Biochemist: Which surface does this antibody Fv cover on the DRBM domain of Geobacter metallireducens ribonuclease 3?

Structural biologist: Mostly the helices near the two ends of the domain, plus a neighboring patch of strand. Every structure here, and every gain, loss or tie, is a computational estimate rather than a measurement.

Biochemist: We number sequentially along each chain.

The target: DFKTEFQEMVQTRFGTAPTYELIATDGPPHDRRFTVIAMVAGKRMGEGAGRSKKEAEQAAARQVLARFAA

The starting Fv: VH: EVQLVESGGALVQPGRSLRLSCAASGFRVLYAQMHWVRQAPGKGLEWVSGIISITGVTGYADSVKGRFTISRDNAKNSLYLQVNSLRAEDTALYYCVKVSSKKTGRRRSPEYFEYWGQGTLVTVSS VL: DIVMTQFPLSLPVTPGEPASISCRSSQSVLLLDIYDELDWYLQKPGQSPQLLIYLASNRASGVPDRFSGSGSGTDFTLKISRVEAEDVGVYYCMQSVSARTFGQGTRLEIK

In silico complex, binder last:
């Protein structure tokens, strides 16, 4: 699970836990799109979007994990 | 004791493909972050690709994106690099690399390239 | 990509004298205002690279205290207080903030 591994890596490297902030909700009422940012120690680490807040958070976590893999 | 043994390098013509292998011992590939780093003859080091432990999220250098695929086989405890559409500039010694592990009892565990194999040579020549 | 530029590229040194190698990044490597994600590696002749310094200033296990790292943000320095014959090789800085990149390498030689 992307959120779980992201949390583990942030704890291991920085001694803290990530948080997520909803920054946008777009689209028509039947097709909402949520955009969140993943935050570590008060700083933006990544961004993700999805059709739910949970899906957007998973996408953000995956995006940060890809950065760590690079 | 950690060991990494690369294989699969060869002399090939441009446009061909190879599969590079890295047999790991002393740790489980599933629980490690691992990378490929290459070094052209007489030149410096260039990061190629990495893979995150549990989720298997991957990263690639722009120079190889779309042509190279990093993967692993946890049952064989091995890391792979599929190298397709090879070009002359891909000629290099390819190193398998393991990132440092979390230390038990430590508050934080920094990440760096801790163990390197001896490399496998890929030569792309017409 | 973050470009890492090393200076000098070739460094002949008399044994017992100090050496200094610079590494400059095109963008800050200070991650989250916490750590400079900057490591130094040494590749001795005929060998695979080995870690010397991590997070700009921390010596890896077994690395002699004549090696020290300093700097922050975009400018970093590796110093060897008294060069010994075993220090011969190519020194690389590497950033790990985004899409890991190495400097060109500094070849240290005994003259």
């Amino acid at each position: 699970d992307f959120k779980t591994e992201f949390q583990e890596m942030v704890q291991t490297r920085f001694g803290t836990a990530p948080t997520y902030e909803l920054i946008a909700t777009d689209g028509p009422p039947h097709d909402r799109r949520f955009t969140v940012i993943a935050m570590v120690a008060g700083k933006r680490m990544g961004e993700g979007a999805g059709r739910s807040k949970k899906e957007a958070e998973q996408a953000a976590a995956r995006q940060v994990l890809a950065r760590f893999a690079a | 004791e950690v060991q990494l043994v690369e294989s699969g390098g060869a002399l090939v013509q441009p446009g061909r493909s190879l599969r590079l292998s890295c047999a790991a011992s002393g740790f489980r590939v599933l629980y490690a972050q691992m990378h490929w780093v290459r070094q052209a003859p007489g030149k410096g080091l260039e990061w190629v690709s990495g893979i995150i432990s549990i989720t298997g999220v991957t990263g690639y250098a722009d120079s190889v994106k779309g042509r190279f695929t990093i993967s692993r086989d946890n049952a064989k405890n091995s890391l792979y690099l599929q190298v397709n559409s090879l070009r002359a500039e891909d000629t290099a010694l390819y190193y398998c690399v393991k990132v440092s592990s979390k230390k038990t009892g430590r508050r934080r565990s920094p990440e760096y390239f801790e163990y390197w194999g001896q490399g496998t040579l890929v030569t792309v020549s017409s | 990509d973050i470009v890492m530029t090393q200076f000098p590229l070739s460094l002949p040194v008399t044994p017992g004298e100090p050496a200094s190698i610079s590494c400059r990044s095109s963008q800050s490597v200070l991650l989250l205002d916490i750590y400079d994600e900057l490591d130094w590696y040494l590749q001795k002749p005929g060998q695979s690279p080995q870690l010397l310094i991590y997070l700009a200033s921390n010596r890896a296990s077994g690395v002699p205290d004549r090696f020290s790292g300093s700097g922050s943000g975009t400018d970093f320095t590796l110093k060897i207080s008294r060069v010994e014959a075993e220090d011969v090789g190519v020194y690389y800085c590497m950033q790990s903030v985004s899409a890991r990149t190495f400097g060109q390498g500094t070849r240290l030689e005994i003259k």

The first trial changes heavy-chain Ser53 to Tyr, light-chain Leu32 to Phe and light-chain Arg100 to Val. What do the originals touch?

Structural biologist: On the target, Ser53 hydrogen-bonds to Glu5, Leu32 rests against Phe14, Val40, Lys43 and Met45, and Arg100 bonds to the backbone of Phe68 and Ala70. Predicted binding is much weaker after the changes. No reliable pose emerges, so the cause is unclear.

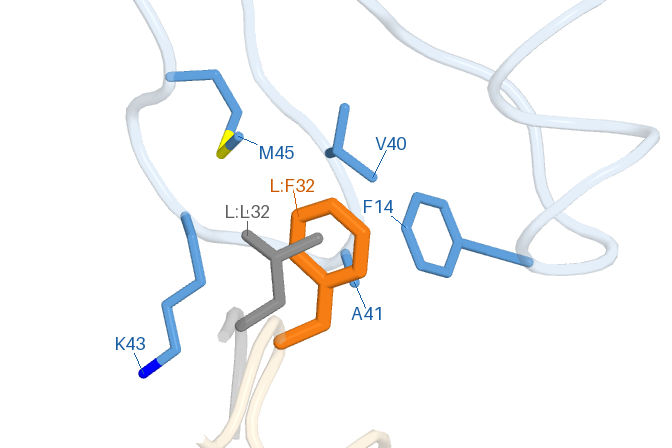
Light-chain Leu32 to Phe near target Phe14, Val40, Lys43 and Met45, with the old side chain gray, the new one orange and target residues blue. These views use one predicted model apiece and draw its polar contacts as dashes; a bond that most other predictions lack is treated as absent in the text.

Biochemist: What about heavy-chain Gly59 to Asp, with light-chain Leu31 to Ile and Asp33 to His?

Structural biologist: Gly59 grazes target Ala69, Leu31 contacts target Phe14, and Asp33 forms a salt bridge with target Lys43. This set is expected to hurt badly. The placement is too uncertain to blame any one change.

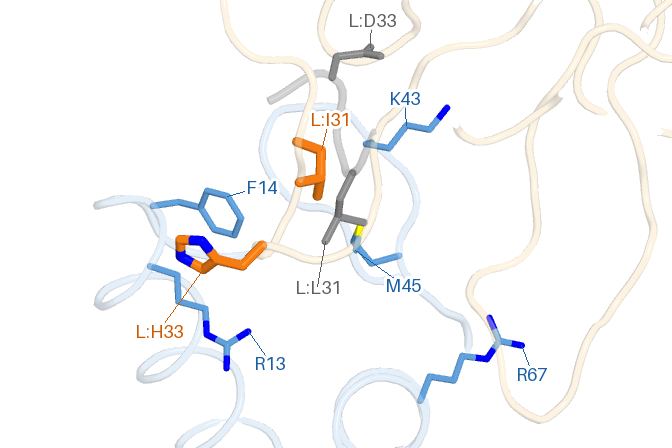
Light-chain Leu31 to Ile and Asp33 to His near target Phe14 and Lys43.

Biochemist: And heavy-chain Ile52 to Tyr alone?

Structural biologist: Ile52 nestles among target Glu5, Met9, Phe68 and Ala69. The variant is predicted to bind more weakly. There is no dependable pose, but a ring may be too bulky for that largely hydrophobic spot.

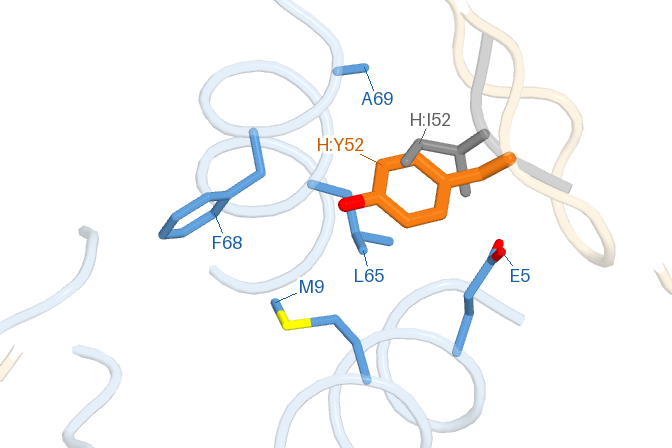
Heavy-chain Ile52 to Tyr among target Glu5, Met9, Leu65, Phe68 and Ala69.

Biochemist: Heavy-chain Ile54 to Lys?

Structural biologist: Ile54 hydrogen-bonds to target Glu5 through its backbone. The change is expected to help, and this becomes the parent sequence. Lys54 forms a salt bridge with target Glu8, and heavy-chain Ile52 adds contact with target Leu65. A positive charge probably suits this acidic helix face.

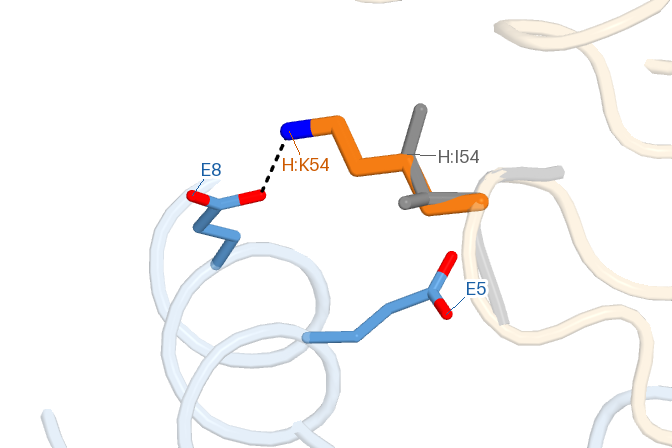
Heavy-chain Ile54 to Lys beside target Glu5 and Glu8.

Biochemist: What happens with light-chain Glu37 to Gly?

Structural biologist: Glu37 makes a salt bridge with target Arg13. Predicted binding is weaker with glycine, which has no lasting target contact. Hydrogen bonds appear to the backbone of target Thr12 and Arg13, but heavy-chain Ile52 loses target Glu5, Met9 and Phe68. The charge pair may help seat the whole Fv.

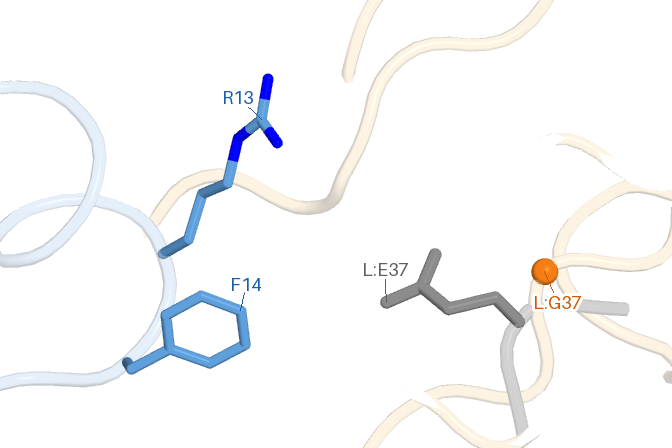
Light-chain Glu37 to Gly near target Arg13 and Phe14.

Biochemist: And heavy-chain Ser53 to Tyr by itself?

Structural biologist: Ser53 has that hydrogen bond to target Glu5. Predicted binding is about the same, so the parent sequence stays. Tyr53 bonds to Glu5 through its backbone and leans on Glu5 and Met9, perhaps an even trade. That casts suspicion on the light-chain changes in the first trial.

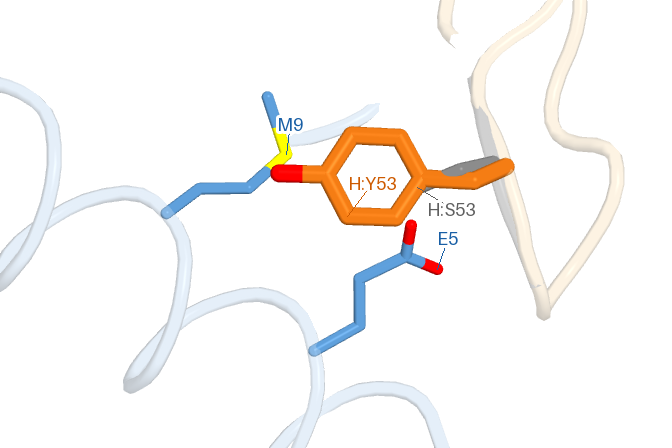
Heavy-chain Ser53 to Tyr beside target Glu5 and Met9.

Biochemist: Take light-chain Asp33 to Trp, Ile34 to Met and Ala99 to Ser together.

Structural biologist: Asp33 pairs with target Lys43, Ile34 has no stable contact, and Ala99 just brushes target Ala70. The trio is predicted to diminish binding sharply. Without a trustworthy pose, contacts cannot explain why.

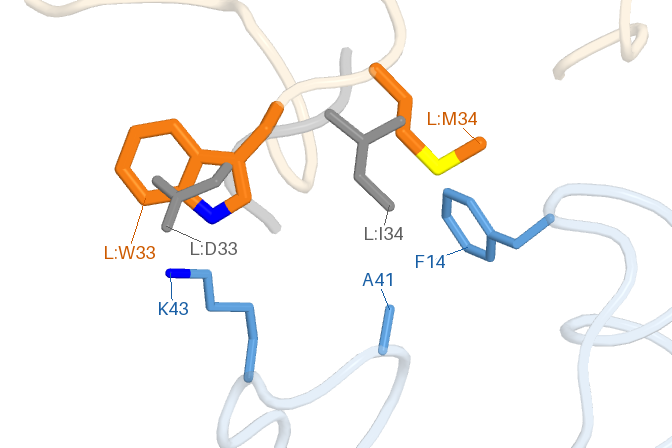
Light-chain Asp33 to Trp and Ile34 to Met near target Phe14, Ala41 and Lys43.

Biochemist: How about light-chain Asp33 to Asn and Glu37 to Gln?

Structural biologist: These acids pair with target Lys43 and Arg13, respectively. The amide version is predicted to bind worse. Neither new residue keeps a steady contact, and although the third heavy-chain loop gains contacts, heavy-chain Ile52 again slips off target Glu5, Met9 and Phe68. The resemblance to the glycine trial suggests that losing the Arg13 bridge contributes.

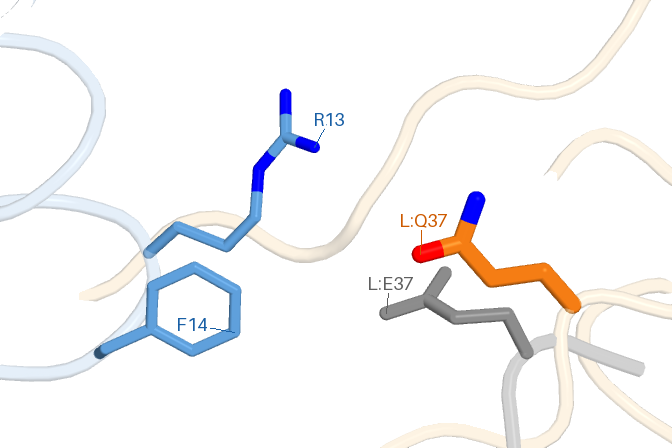
Light-chain Glu37 to Gln near target Arg13 and Phe14.

Biochemist: Heavy-chain Gly59 to Met with Lys102 to Asn?

Structural biologist: Gly59 skims target Ala69, and Lys102 lies against target Thr12. The pair is expected to hurt a great deal, and the pose is unresolved. Position 59 may lack room for a side chain, but neither replacement there is tested alone.

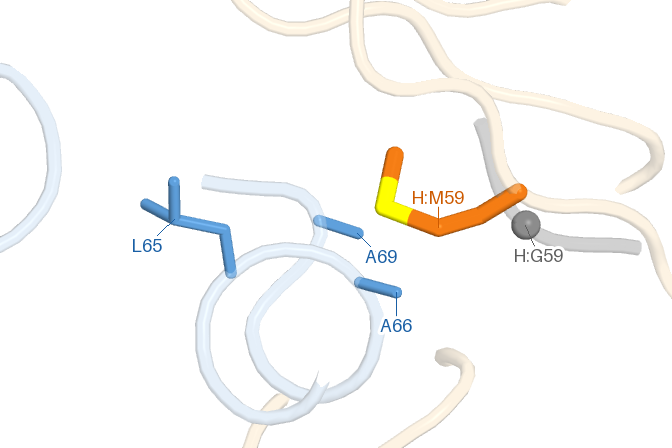
Heavy-chain Gly59 to Met near target Leu65, Ala66 and Ala69.

Biochemist: What of heavy-chain Ile52 to Val and Ser53 to Pro, plus light-chain Glu37 to Gln?

Structural biologist: On the target, Ile52 contacts Glu5, Met9, Leu65, Phe68 and Ala69, Ser53 bonds to Glu5, and Glu37 pairs with Arg13. Predicted binding is weaker. Val52 keeps only Ala69, while Pro53 and Gln37 scarcely reach their partners, and the third heavy-chain loop trades contacts around target Thr12 and Phe14. Valine may be too short, though Ile52 also loses contacts whenever Glu37 is replaced.

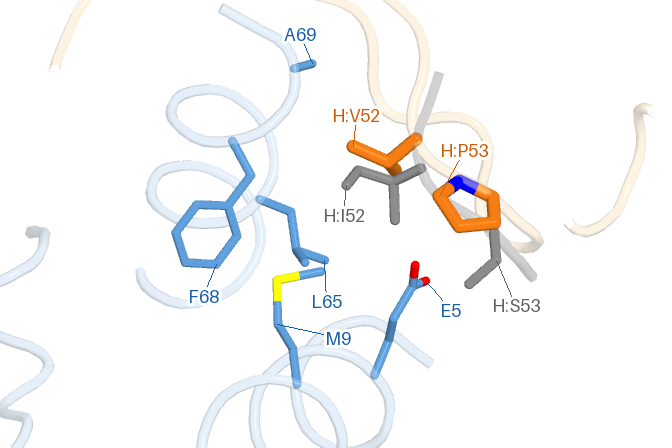
Heavy-chain Ile52 to Val and Ser53 to Pro near target Glu5, Met9, Phe68 and Ala69.

Biochemist: Consider heavy-chain Ile52 to Leu, Thr55 to Ile and Glu111 to Tyr.

Structural biologist: Ile52 sits in that same cluster, Thr55 touches target Phe2 and hydrogen-bonds to Glu5, and Glu111 bridges to target Arg13. This design is predicted to bind more tightly and becomes the parent sequence. On the target, Leu52 covers Met9, Leu65, Phe68 and Ala69, Ile55 meets Asp1, Phe2 and Glu5, and Tyr111 spans Met9, Thr12 and Arg13. Heavy-chain Ser53 loses its bond to Glu5, while Lys54 gains a salt bridge there. Broader nonpolar contact may outweigh the lost polar bonds, but no single change can claim the credit.

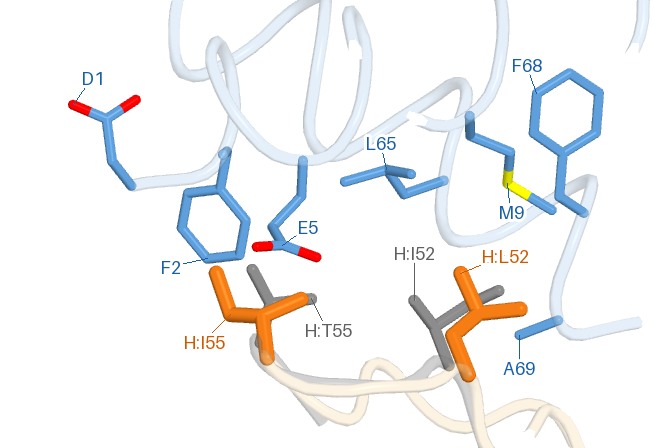
Heavy-chain Ile52 to Leu and Thr55 to Ile near target Phe2, Glu5, Met9 and Phe68.

Biochemist: And heavy-chain Lys54 to Leu with light-chain Tyr35 to Val?

Structural biologist: Lys54 now pairs with target Glu5 and Glu8, and Tyr35 lies against target Phe14. The result is predicted to bind far more weakly. Leu54 hardly reaches Glu5, whereas Val35 still contacts Phe14. The lost charge fits the earlier Lys54 result, though removing the ring may also cost something.

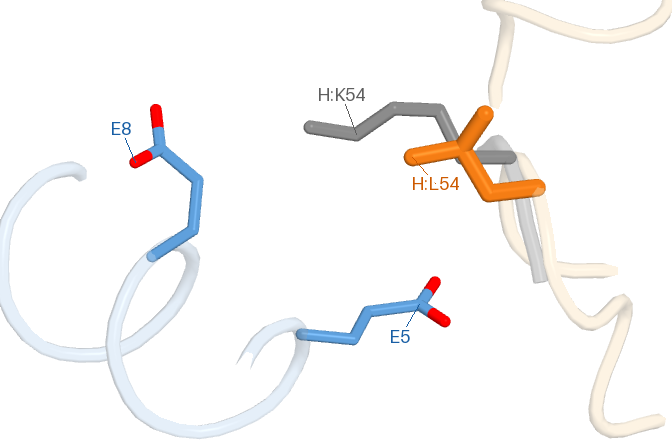
Heavy-chain Lys54 to Leu beside target Glu5 and Glu8.

Biochemist: What about heavy-chain Gln33 to Phe and Ser109 to Ala, with light-chain Asp33 to Asn?

Structural biologist: Gln33 lightly touches target Met9 and Phe68, Ser109 shares a backbone hydrogen bond with target Thr12, and Asp33 pairs with target Lys43. Predicted binding is much weaker. The Thr12 bond and Lys43 bridge disappear. The new phenylalanine contacts Met9, while heavy-chain Leu52 loses Met9 and Lys54 loses its bridge to target Glu8. The ring may be crowding its neighbors, though it is not tested alone.

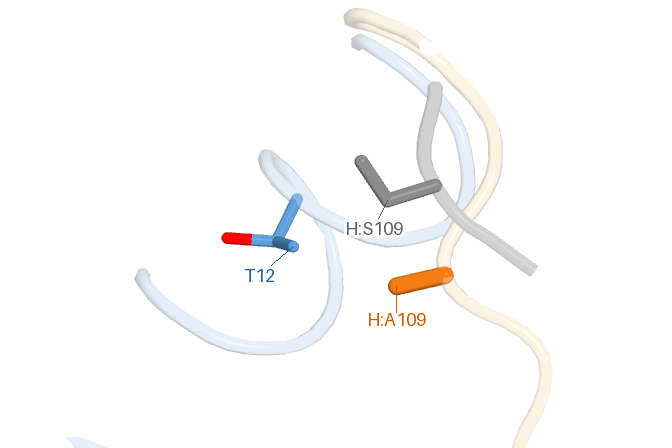
Heavy-chain Ser109 to Ala beside target Thr12.

Biochemist: Light-chain Asp33 to Phe on its own?

Structural biologist: Asp33 both rests on target Lys43 and pairs with its charge. The change is predicted to diminish binding. The ring still lies against Lys43, but apparently a bulky nonpolar group is a poor substitute for the acid.

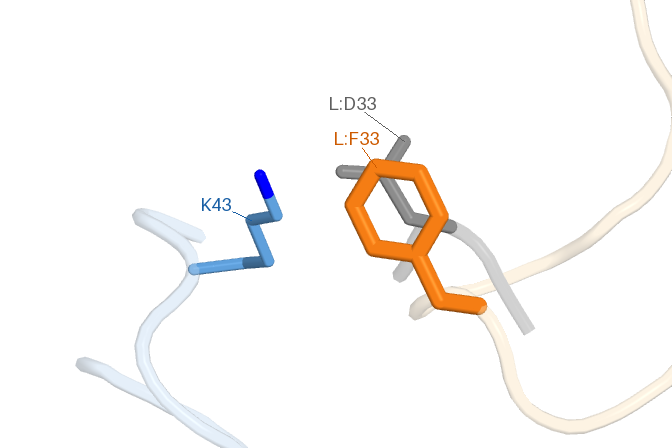
Light-chain Asp33 to Phe beside target Lys43.

Biochemist: And light-chain Asp33 to Asn with Ala99 to Pro?

Structural biologist: Asp33 has its bridge to target Lys43, and Ala99 only grazes target Ala70. The combination is predicted to boost binding and becomes the parent sequence. Asn33 makes only faint contact with Lys43, but Pro99 settles against Ala70, and light-chain Ser98 now touches target Arg67 and bonds to its backbone. Proline may brace that loop enough to offset the lost bridge, although neither change is isolated.

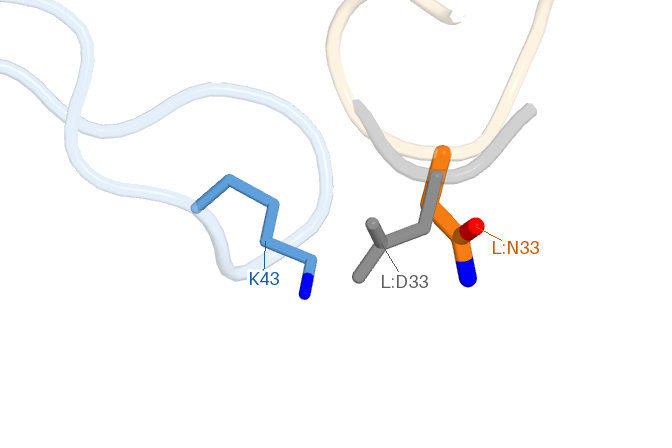
Light-chain Asp33 to Asn beside target Lys43.

Biochemist: Which design is best overall?

Structural biologist: That one, which is predicted to bind much more tightly than the start, with a confidently modelled interface. It carries heavy-chain Leu52, Lys54, Ile55 and Tyr111, and light-chain Asn33 and Pro99.

Its sequence: VH: EVQLVESGGALVQPGRSLRLSCAASGFRVLYAQMHWVRQAPGKGLEWVSGILSKIGVTGYADSVKGRFTISRDNAKNSLYLQVNSLRAEDTALYYCVKVSSKKTGRRRSPYYFEYWGQGTLVTVSS VL: DIVMTQFPLSLPVTPGEPASISCRSSQSVLLLNIYDELDWYLQKPGQSPQLLIYLASNRASGVPDRFSGSGSGTDFTLKISRVEAEDVGVYYCMQSVSPRTFGQGTRLEIK

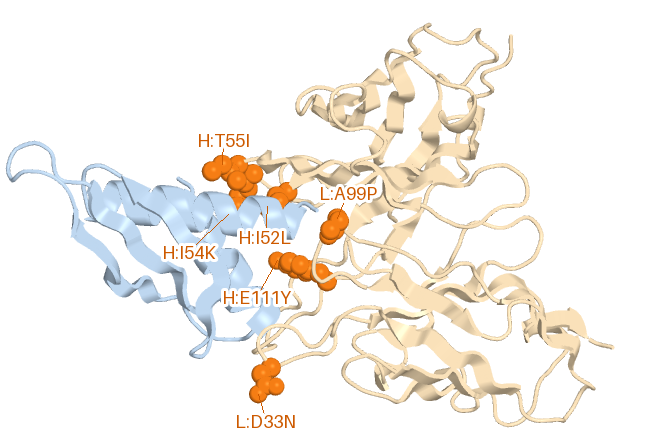
The final complex, with the target pale blue, the binder pale orange and side chains that differ from the start as orange spheres.

Biochemist: So what does this target want from a binder?

Structural biologist: The predictions favor a positive charge at heavy-chain 54 facing target Glu5 and Glu8, and an acid at light-chain 37 facing target Arg13. They favor leucine or isoleucine at heavy-chain 52 against target Met9, Leu65, Phe68 and Ala69. Heavy-chain Ile55 and Tyr111, and light-chain Pro99, are supported only in combination.

The best model also keeps light-chain Leu31, Leu32 and Tyr35 around target Phe14, with heavy-chain Ser109 and light-chain Arg100 bonding to the target's backbone. Heavy-chain 53 appears tolerant of tyrosine, and the Lys43 bridge looks dispensable when light-chain Asn33 comes with Pro99.

The predictions argue against large rings at heavy-chain 52 or light-chain 33, and against neutralizing heavy-chain Lys54 or light-chain Glu37. Less certainly, they discourage enlarging heavy-chain Gly59.